The target was holo-[acyl-carrier-protein] synthase from Streptomyces.

Target sequence: MTSGRPVGVGLDVLDRDELKRLVTRGWFLRYCYAPEEIEQARALQGVRRLEYLAGRFAAKEAVLKALGRGLLQGVAPRNIRVERAADGSPRVELRGEAARVASRRTVRVSITHKKTVVAAAALLVQPE

Starting minibinder sequence: HFLKILKKLISNSFPKKLQEQLEKDIKEIRKFVKEDDGEGSEEEDEIDILEFVKIVLRKLLDNQ

Predicted starting complex, target first:
């Protein structure tokens, strides 16, 4: 896989229903999600849309924790884009202040769901 | 009012530097509210922003 050493870890767990109201608000979407993620969410409805957005939210929070930050601590979550590679594996693109804080380090994420609960883990990797 | 409620939420529970960062980020969020073109009144958006802040603060305290 990727060469390098782990230098940080973050974990987040949330009930997706906590976000049910917020994902209907334009300001929330624009603050918390990259434009590409917002566009992808438009193809989804109902529970699938909420699950998609909540999963990414948990992943972004896990990434922030791995970077030694948290929500509302100088790095807007829209700067952490979670995408799926062609093989289905999750990829993280860091932009703006998230990229600056991460410097040359990269981030791996994993997201899982069970009923209304979503959990995400993030691993911060220092390259060789 | 919004600012008064916000200051109560992020009062002495956190270090001063963290409080300043929280307030700065919330100010940034309020800019997105002004650019929003499909929502209701500014008061409704402020209520939902405070709910978001409460979620964040709860998680921050729970992780300690």
């Amino acid at each position: 896989m990727t060469s390098g050493r782990p230098v940080g870890v973050g974990l987040d767990v949330l009930d997706r229903d906590e976000l049910k109201r917020l994902v209907t608000r334009g300001w929330f979407l624009r603050y918390c999600y990259a434009p590409e993620e917002i566009e992808q969410a438009r193809a989804l409805q109902g529970v699938r849309r909420l699950e998609y957005l909540a999963g990414r939210f948990a992943a972004k929070e896990a990434v922030l924790k791995a970077l030694g930050r948290g929500l509302l601590q100088g790095v807007a979550p829209r700067n952490i884009r979670v995408e799926r590679a062609a093989d289905g594996s999750p990829r993280v693109e860091l932009r703006g202040e998230a990229a600056r804080v991460a410097s040359r380090r990269t981030v791996r994420v994993s997201i899982t769901h069970k009923k209304t609960v979503v959990a995400a883990a993030a691993l911060l990797v220092q390259p060789e | 009012h919004f600012l008064k409620i916000l200051k109560k939420l992020i009062s002495n529970s956190f270090p001063k530097k963290l409080q300043e960062q929280l307030e700065k980020d919330i100010k940034e969020i309020r800019k997105f509210v002004k650019e929003d073109d499909g929502e209701g009144s500014e008061e409704e958006d402020e209520i939902d922003i405070l709910e978001f802040v409460k979620i964040v603060l709860r998680k921050l305290l729970d992780n300690q």

All structures and binding outcomes here were predicted by computation, and none was measured.

The first variant changed the binder's leucine 22 to proline and phenylalanine 52 to isoleucine. Leu22 had touched the target's Leu72, while Phe52 lay against the target's Leu22, Trp27, Phe28, Tyr31, Cys32 and Phe57. The calculation strongly disfavored the pair and found no reliable bound arrangement. Proline can disrupt a helix, and isoleucine would cover less of that hydrophobic patch, so either edit could have been responsible.

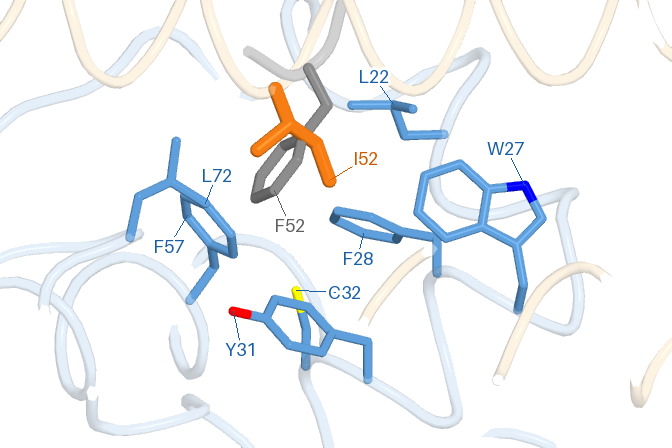
Phenylalanine 52 to isoleucine, with the old side chain gray, the new one orange, and target residues including Trp27, Phe28 and Tyr31 blue. These views use one predicted model apiece and draw its polar contacts as dashes; the description keeps to bonds found in a majority of the models.

Next came aspartate 25 to leucine with arginine 58 to tyrosine. Asp25 had touched the target's Leu72 and hydrogen-bonded to the backbone of its Gln73 and Gly74; Arg58 only grazed the target's Glu18. Computed binding went down sharply. Leu25 met the target's Tyr31 and Leu72 but could not form those hydrogen bonds, a plausible part of the loss, and Tyr58 found no lasting partner.

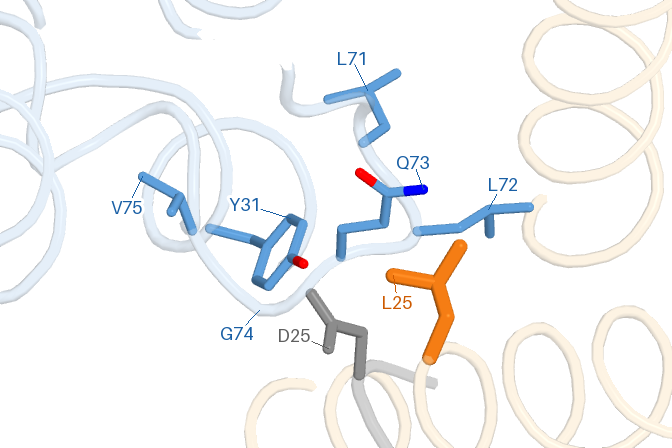
Aspartate 25 to leucine, near the target's Tyr31, Leu72, Gln73 and Gly74.

Valine 53 to alanine shortened a side chain that just brushed the target's Leu72. This was predicted to be harmful. Ala53 made no consistent contact, and the binder's Phe52 lost the target's Phe57, so the valine may have supported its aromatic neighbor.

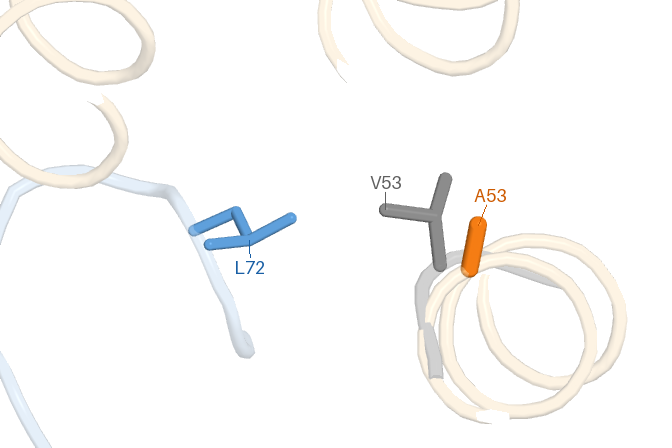
Valine 53 to alanine, beside the target's Leu72.

Aspartate 25 to leucine was then tried alone, again replacing the residue bonded to the target's Gln73 and Gly74 backbone. The variant was predicted to bind more weakly. Leucine again reached the target's Tyr31 and Leu72, but hydrophobic contact apparently could not replace hydrogen bonds to the loop. The drop was smaller than before, suggesting that Tyr58 had added a cost of its own.

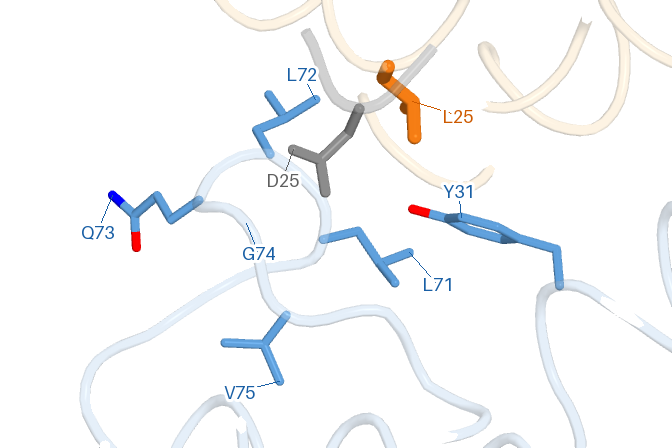
Aspartate 25 to leucine as a single edit, with the target's Tyr31 and Leu71 through Val75.

Another variant combined aspartate 36 to isoleucine with arginine 58 to isoleucine. Asp36 had formed a salt bridge with the target's Arg30, and Arg58 had been at the fringe of the target's Glu18. The pair was predicted to be very harmful, and the model could not place the binder with confidence. Losing the salt bridge was a plausible cause, though the two edits could not be separated.

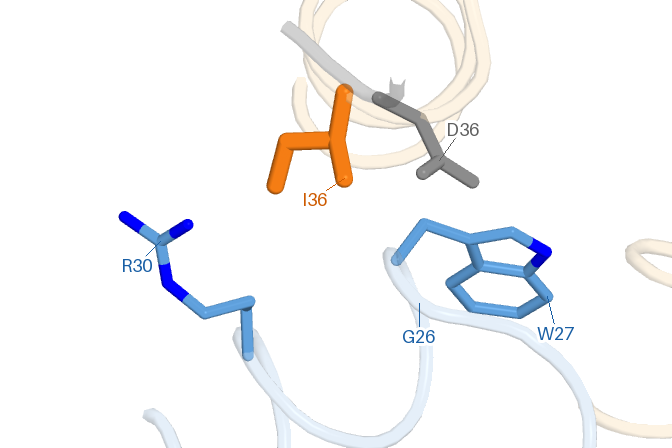
Aspartate 36 to isoleucine, near the target's Gly26, Trp27 and Arg30.

Valine 56 to alanine trimmed a residue resting on the target's Leu71 and Leu72. Computed binding stayed about level, and the parent sequence was retained. Alanine still reached both leucines, so a small nonpolar side chain seemed sufficient.

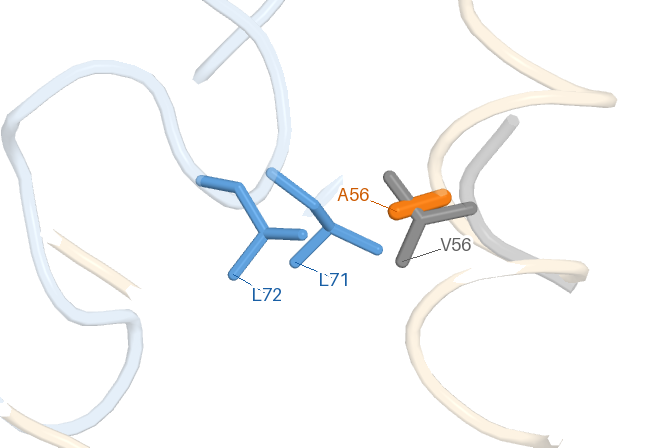
Valine 56 to alanine, with the target's Leu71 and Leu72.

Leucine 18 to aspartate placed a charge where the binder had leaned on the target's Gln73. The calculation favored this variant, which became the parent sequence. Asp18 hardly met Gln73, but the binder's Gln21 gained the target's Gly74, and Phe52 gained the target's Leu72. The benefit may have come from a small resettling of the interface, since the aspartate's own contacts did not explain it.

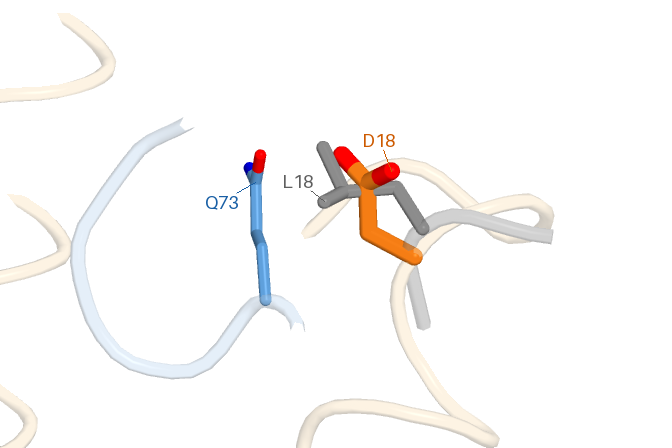
Leucine 18 to aspartate, beside the target's Gln73.

Lysine 7 to asparagine altered a first-helix position with no regular target contact. It was predicted to be harmless but was not kept. The asparagine also stayed clear of the target, which probably explained the indifference.

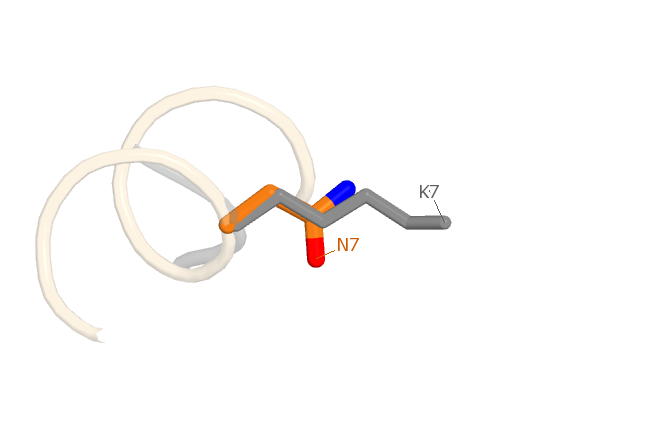
Lysine 7 to asparagine, with no target residue close enough to draw.

Isoleucine 29 to leucine rearranged a side chain lying against the target's Trp27 and Tyr31. Predicted binding fell steeply. Leucine touched the same rings, so the contacts offered little explanation; the site may depend on isoleucine's particular branched shape.

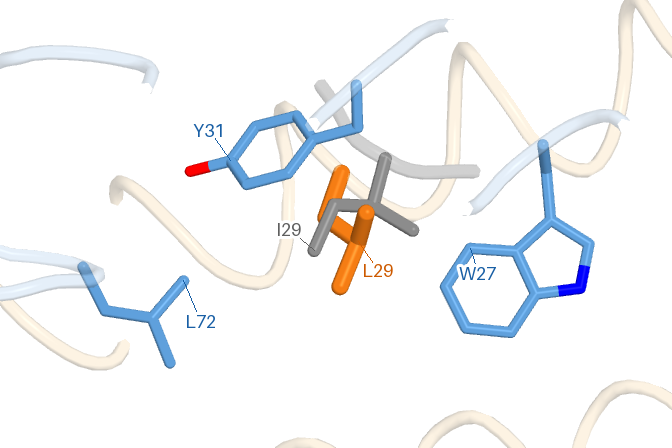
Isoleucine 29 to leucine, among the target's Trp27, Tyr31 and Leu72.

In a binder loop, glycine 40 to valine added a side chain where there had been only glancing contact with the target's Arg25. The variant was predicted to bind more tightly and became the parent sequence. Val40 settled against Arg25, and the binder's Glu39 formed a salt bridge with the same arginine. Valine may have both covered the arginine's nonpolar stem and steadied the loop.

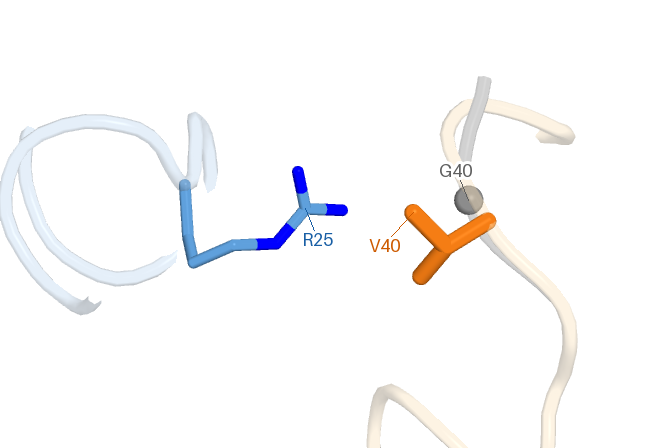
Glycine 40 to valine, next to the target's Arg25.

Aspartate 25 to methionine was paired with isoleucine 29 to leucine. The aspartate had bonded to the backbone of the target's Gln73 and Gly74, and the isoleucine had contacted its Trp27 and Tyr31. Computed binding went down. Leu29 kept its partners, while Met25 touched the target's Leu72 without the hydrogen bonds. Both positions had resisted change before, so both edits may have contributed, although the loss was milder than with Leu29 alone in the earlier parent sequence.

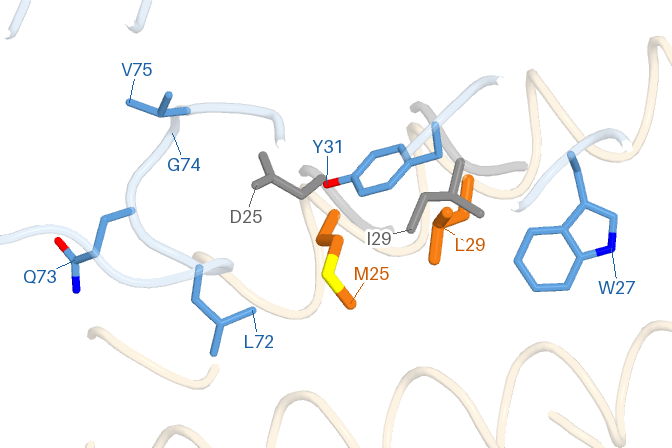
Aspartate 25 to methionine and isoleucine 29 to leucine, with the target's Trp27, Tyr31 and Leu72 through Val75.

The following variant carried aspartate 18 to asparagine and isoleucine 29 to asparagine. Asp18 had only skimmed the target's Gln73, whereas Ile29 sat on its Trp27 and Tyr31. This combination was heavily disfavored by the calculation, leaving no dependable model of the complex. A polar amide probably suited the aromatic surface poorly, though neither edit was tested alone.

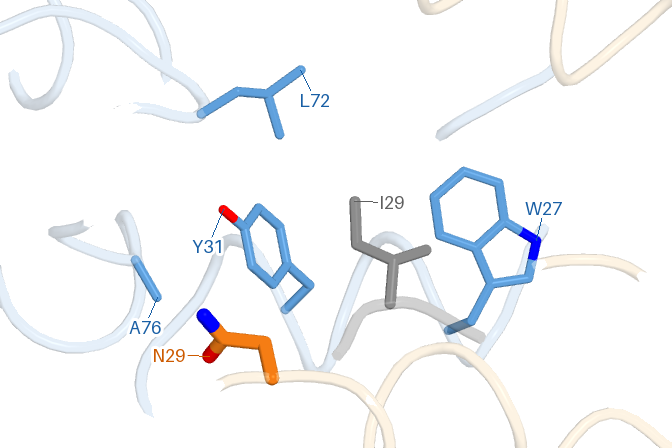
Isoleucine 29 to asparagine, overlaid on the earlier design's pose, near the target's Trp27, Tyr31 and Leu72.

Valine 33 to alanine arrived together with glutamate 44 to glutamine. Val33 had touched the target's Trp27, and Glu44 had scarcely reached its Arg21. The pair was predicted to be helpful, and both edits entered the parent sequence. Ala33 kept Trp27, and Gln44 rested against Arg21. New hydrogen bonds joined the binder's Asp25 and Asp45 to the target's Tyr31 and Trp27, respectively, and the binder's Glu28 formed a salt bridge with the target's Arg78. The helices may have seated more closely, but neither edit could be credited alone.

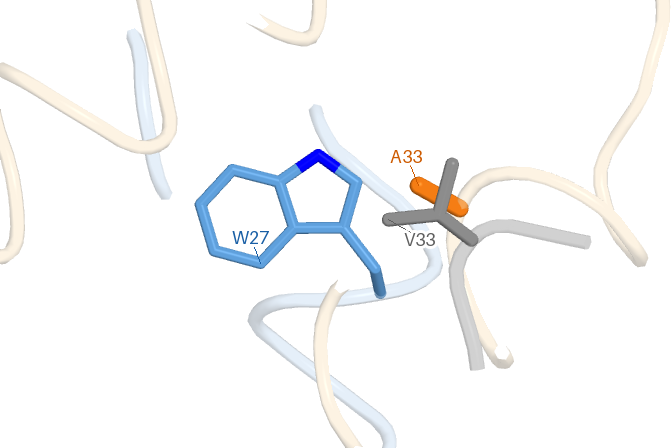
Valine 33 to alanine, against the target's Trp27.

Phenylalanine 52 to proline replaced the ring spanning the target's hydrophobic patch, including Trp27, Phe28, Tyr31 and Leu72. The variant was predicted to bind far more weakly, and its placement was uncertain. Proline probably distorted the helix and, like isoleucine earlier, offered too little surface to cover the patch.

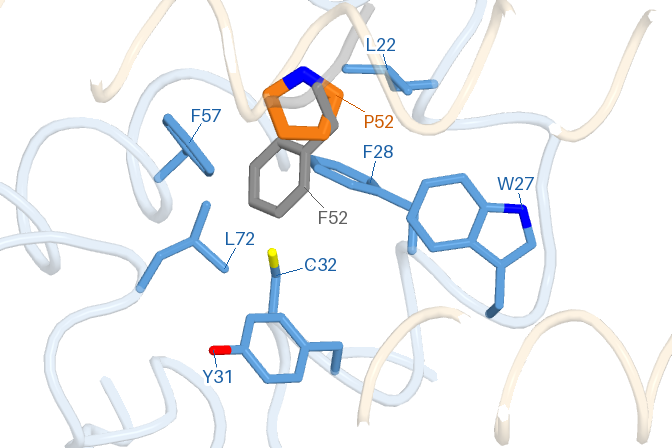
Phenylalanine 52 to proline, surrounded by the target's Leu22, Trp27, Phe28, Tyr31, Cys32, Phe57 and Leu72.

Lysine 27 to alanine changed a second-helix residue that had no persistent partner on the target. The calculation showed no real preference, so the lysine stayed. Alanine made no lasting contact either, consistent with a position outside the interface.

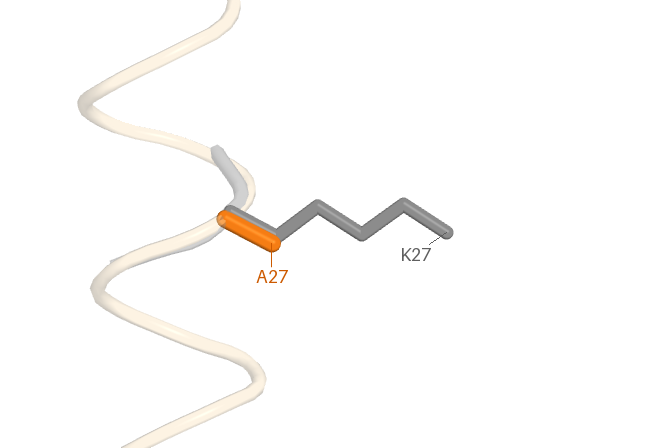
Lysine 27 to alanine, with no target residue near enough to show.

Aspartate 45 to threonine replaced a residue that formed a salt bridge with the target's Arg25 and a hydrogen bond with its Trp27. Computed binding was essentially unchanged, and the edit was not carried forward. Thr45 only brushed Trp27, and the binder's Glu39 also lost its bridge to Arg25. These polar links may have contributed little overall, as can happen when water competes for them.

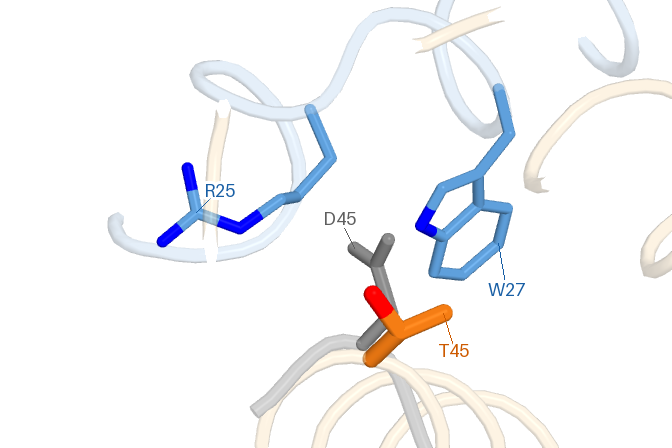
Aspartate 45 to threonine, near the target's Arg25 and Trp27.

The best design carried leucine 18 to aspartate, valine 33 to alanine, glycine 40 to valine and glutamate 44 to glutamine. It was predicted to bind much more tightly than the starting design, with a confidently modeled interface.

Final sequence: HFLKILKKLISNSFPKKDQEQLEKDIKEIRKFAKEDDGEVSEEQDEIDILEFVKIVLRKLLDNQ

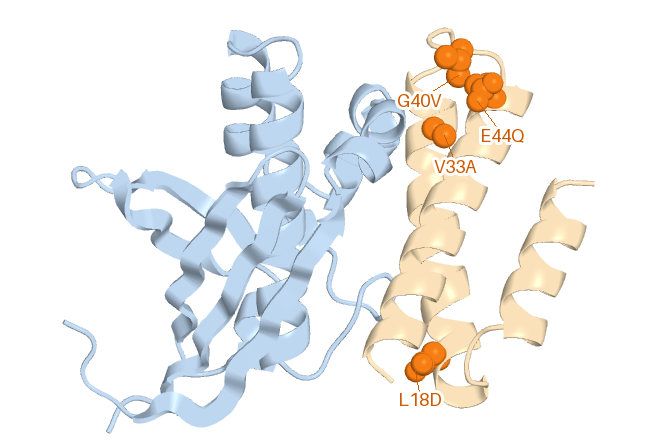
The final complex, with the target pale blue, the binder pale orange, and side chains differing from the start as orange spheres.

For this target, the predictions favored a binder that covered the hydrophobic surface around the target's Trp27, Tyr31 and Leu72 with a large aromatic ring at binder position 52 and isoleucine specifically at 29. They preferred aspartate at 25, hydrogen-bonding to the target's Gln73 and Gly74 backbone, and valine over alanine at 53, while alanine sufficed at 33 and 56.

Around that core, the calculation favored aspartate over leucine at binder position 18, valine at 40 against the target's Arg25, and glutamine at 44 in combination with Ala33. Acidic binder residues faced the target's Arg21, Arg25, Arg30 and Arg78, although the charge at 45 appeared dispensable. The changes to avoid, by these predictions, were proline in the contacting helices, a smaller residue at 52, a hydrophobic one at 25, even a conservative swap at 29 and, less certainly, the loss of Asp36 or Arg58.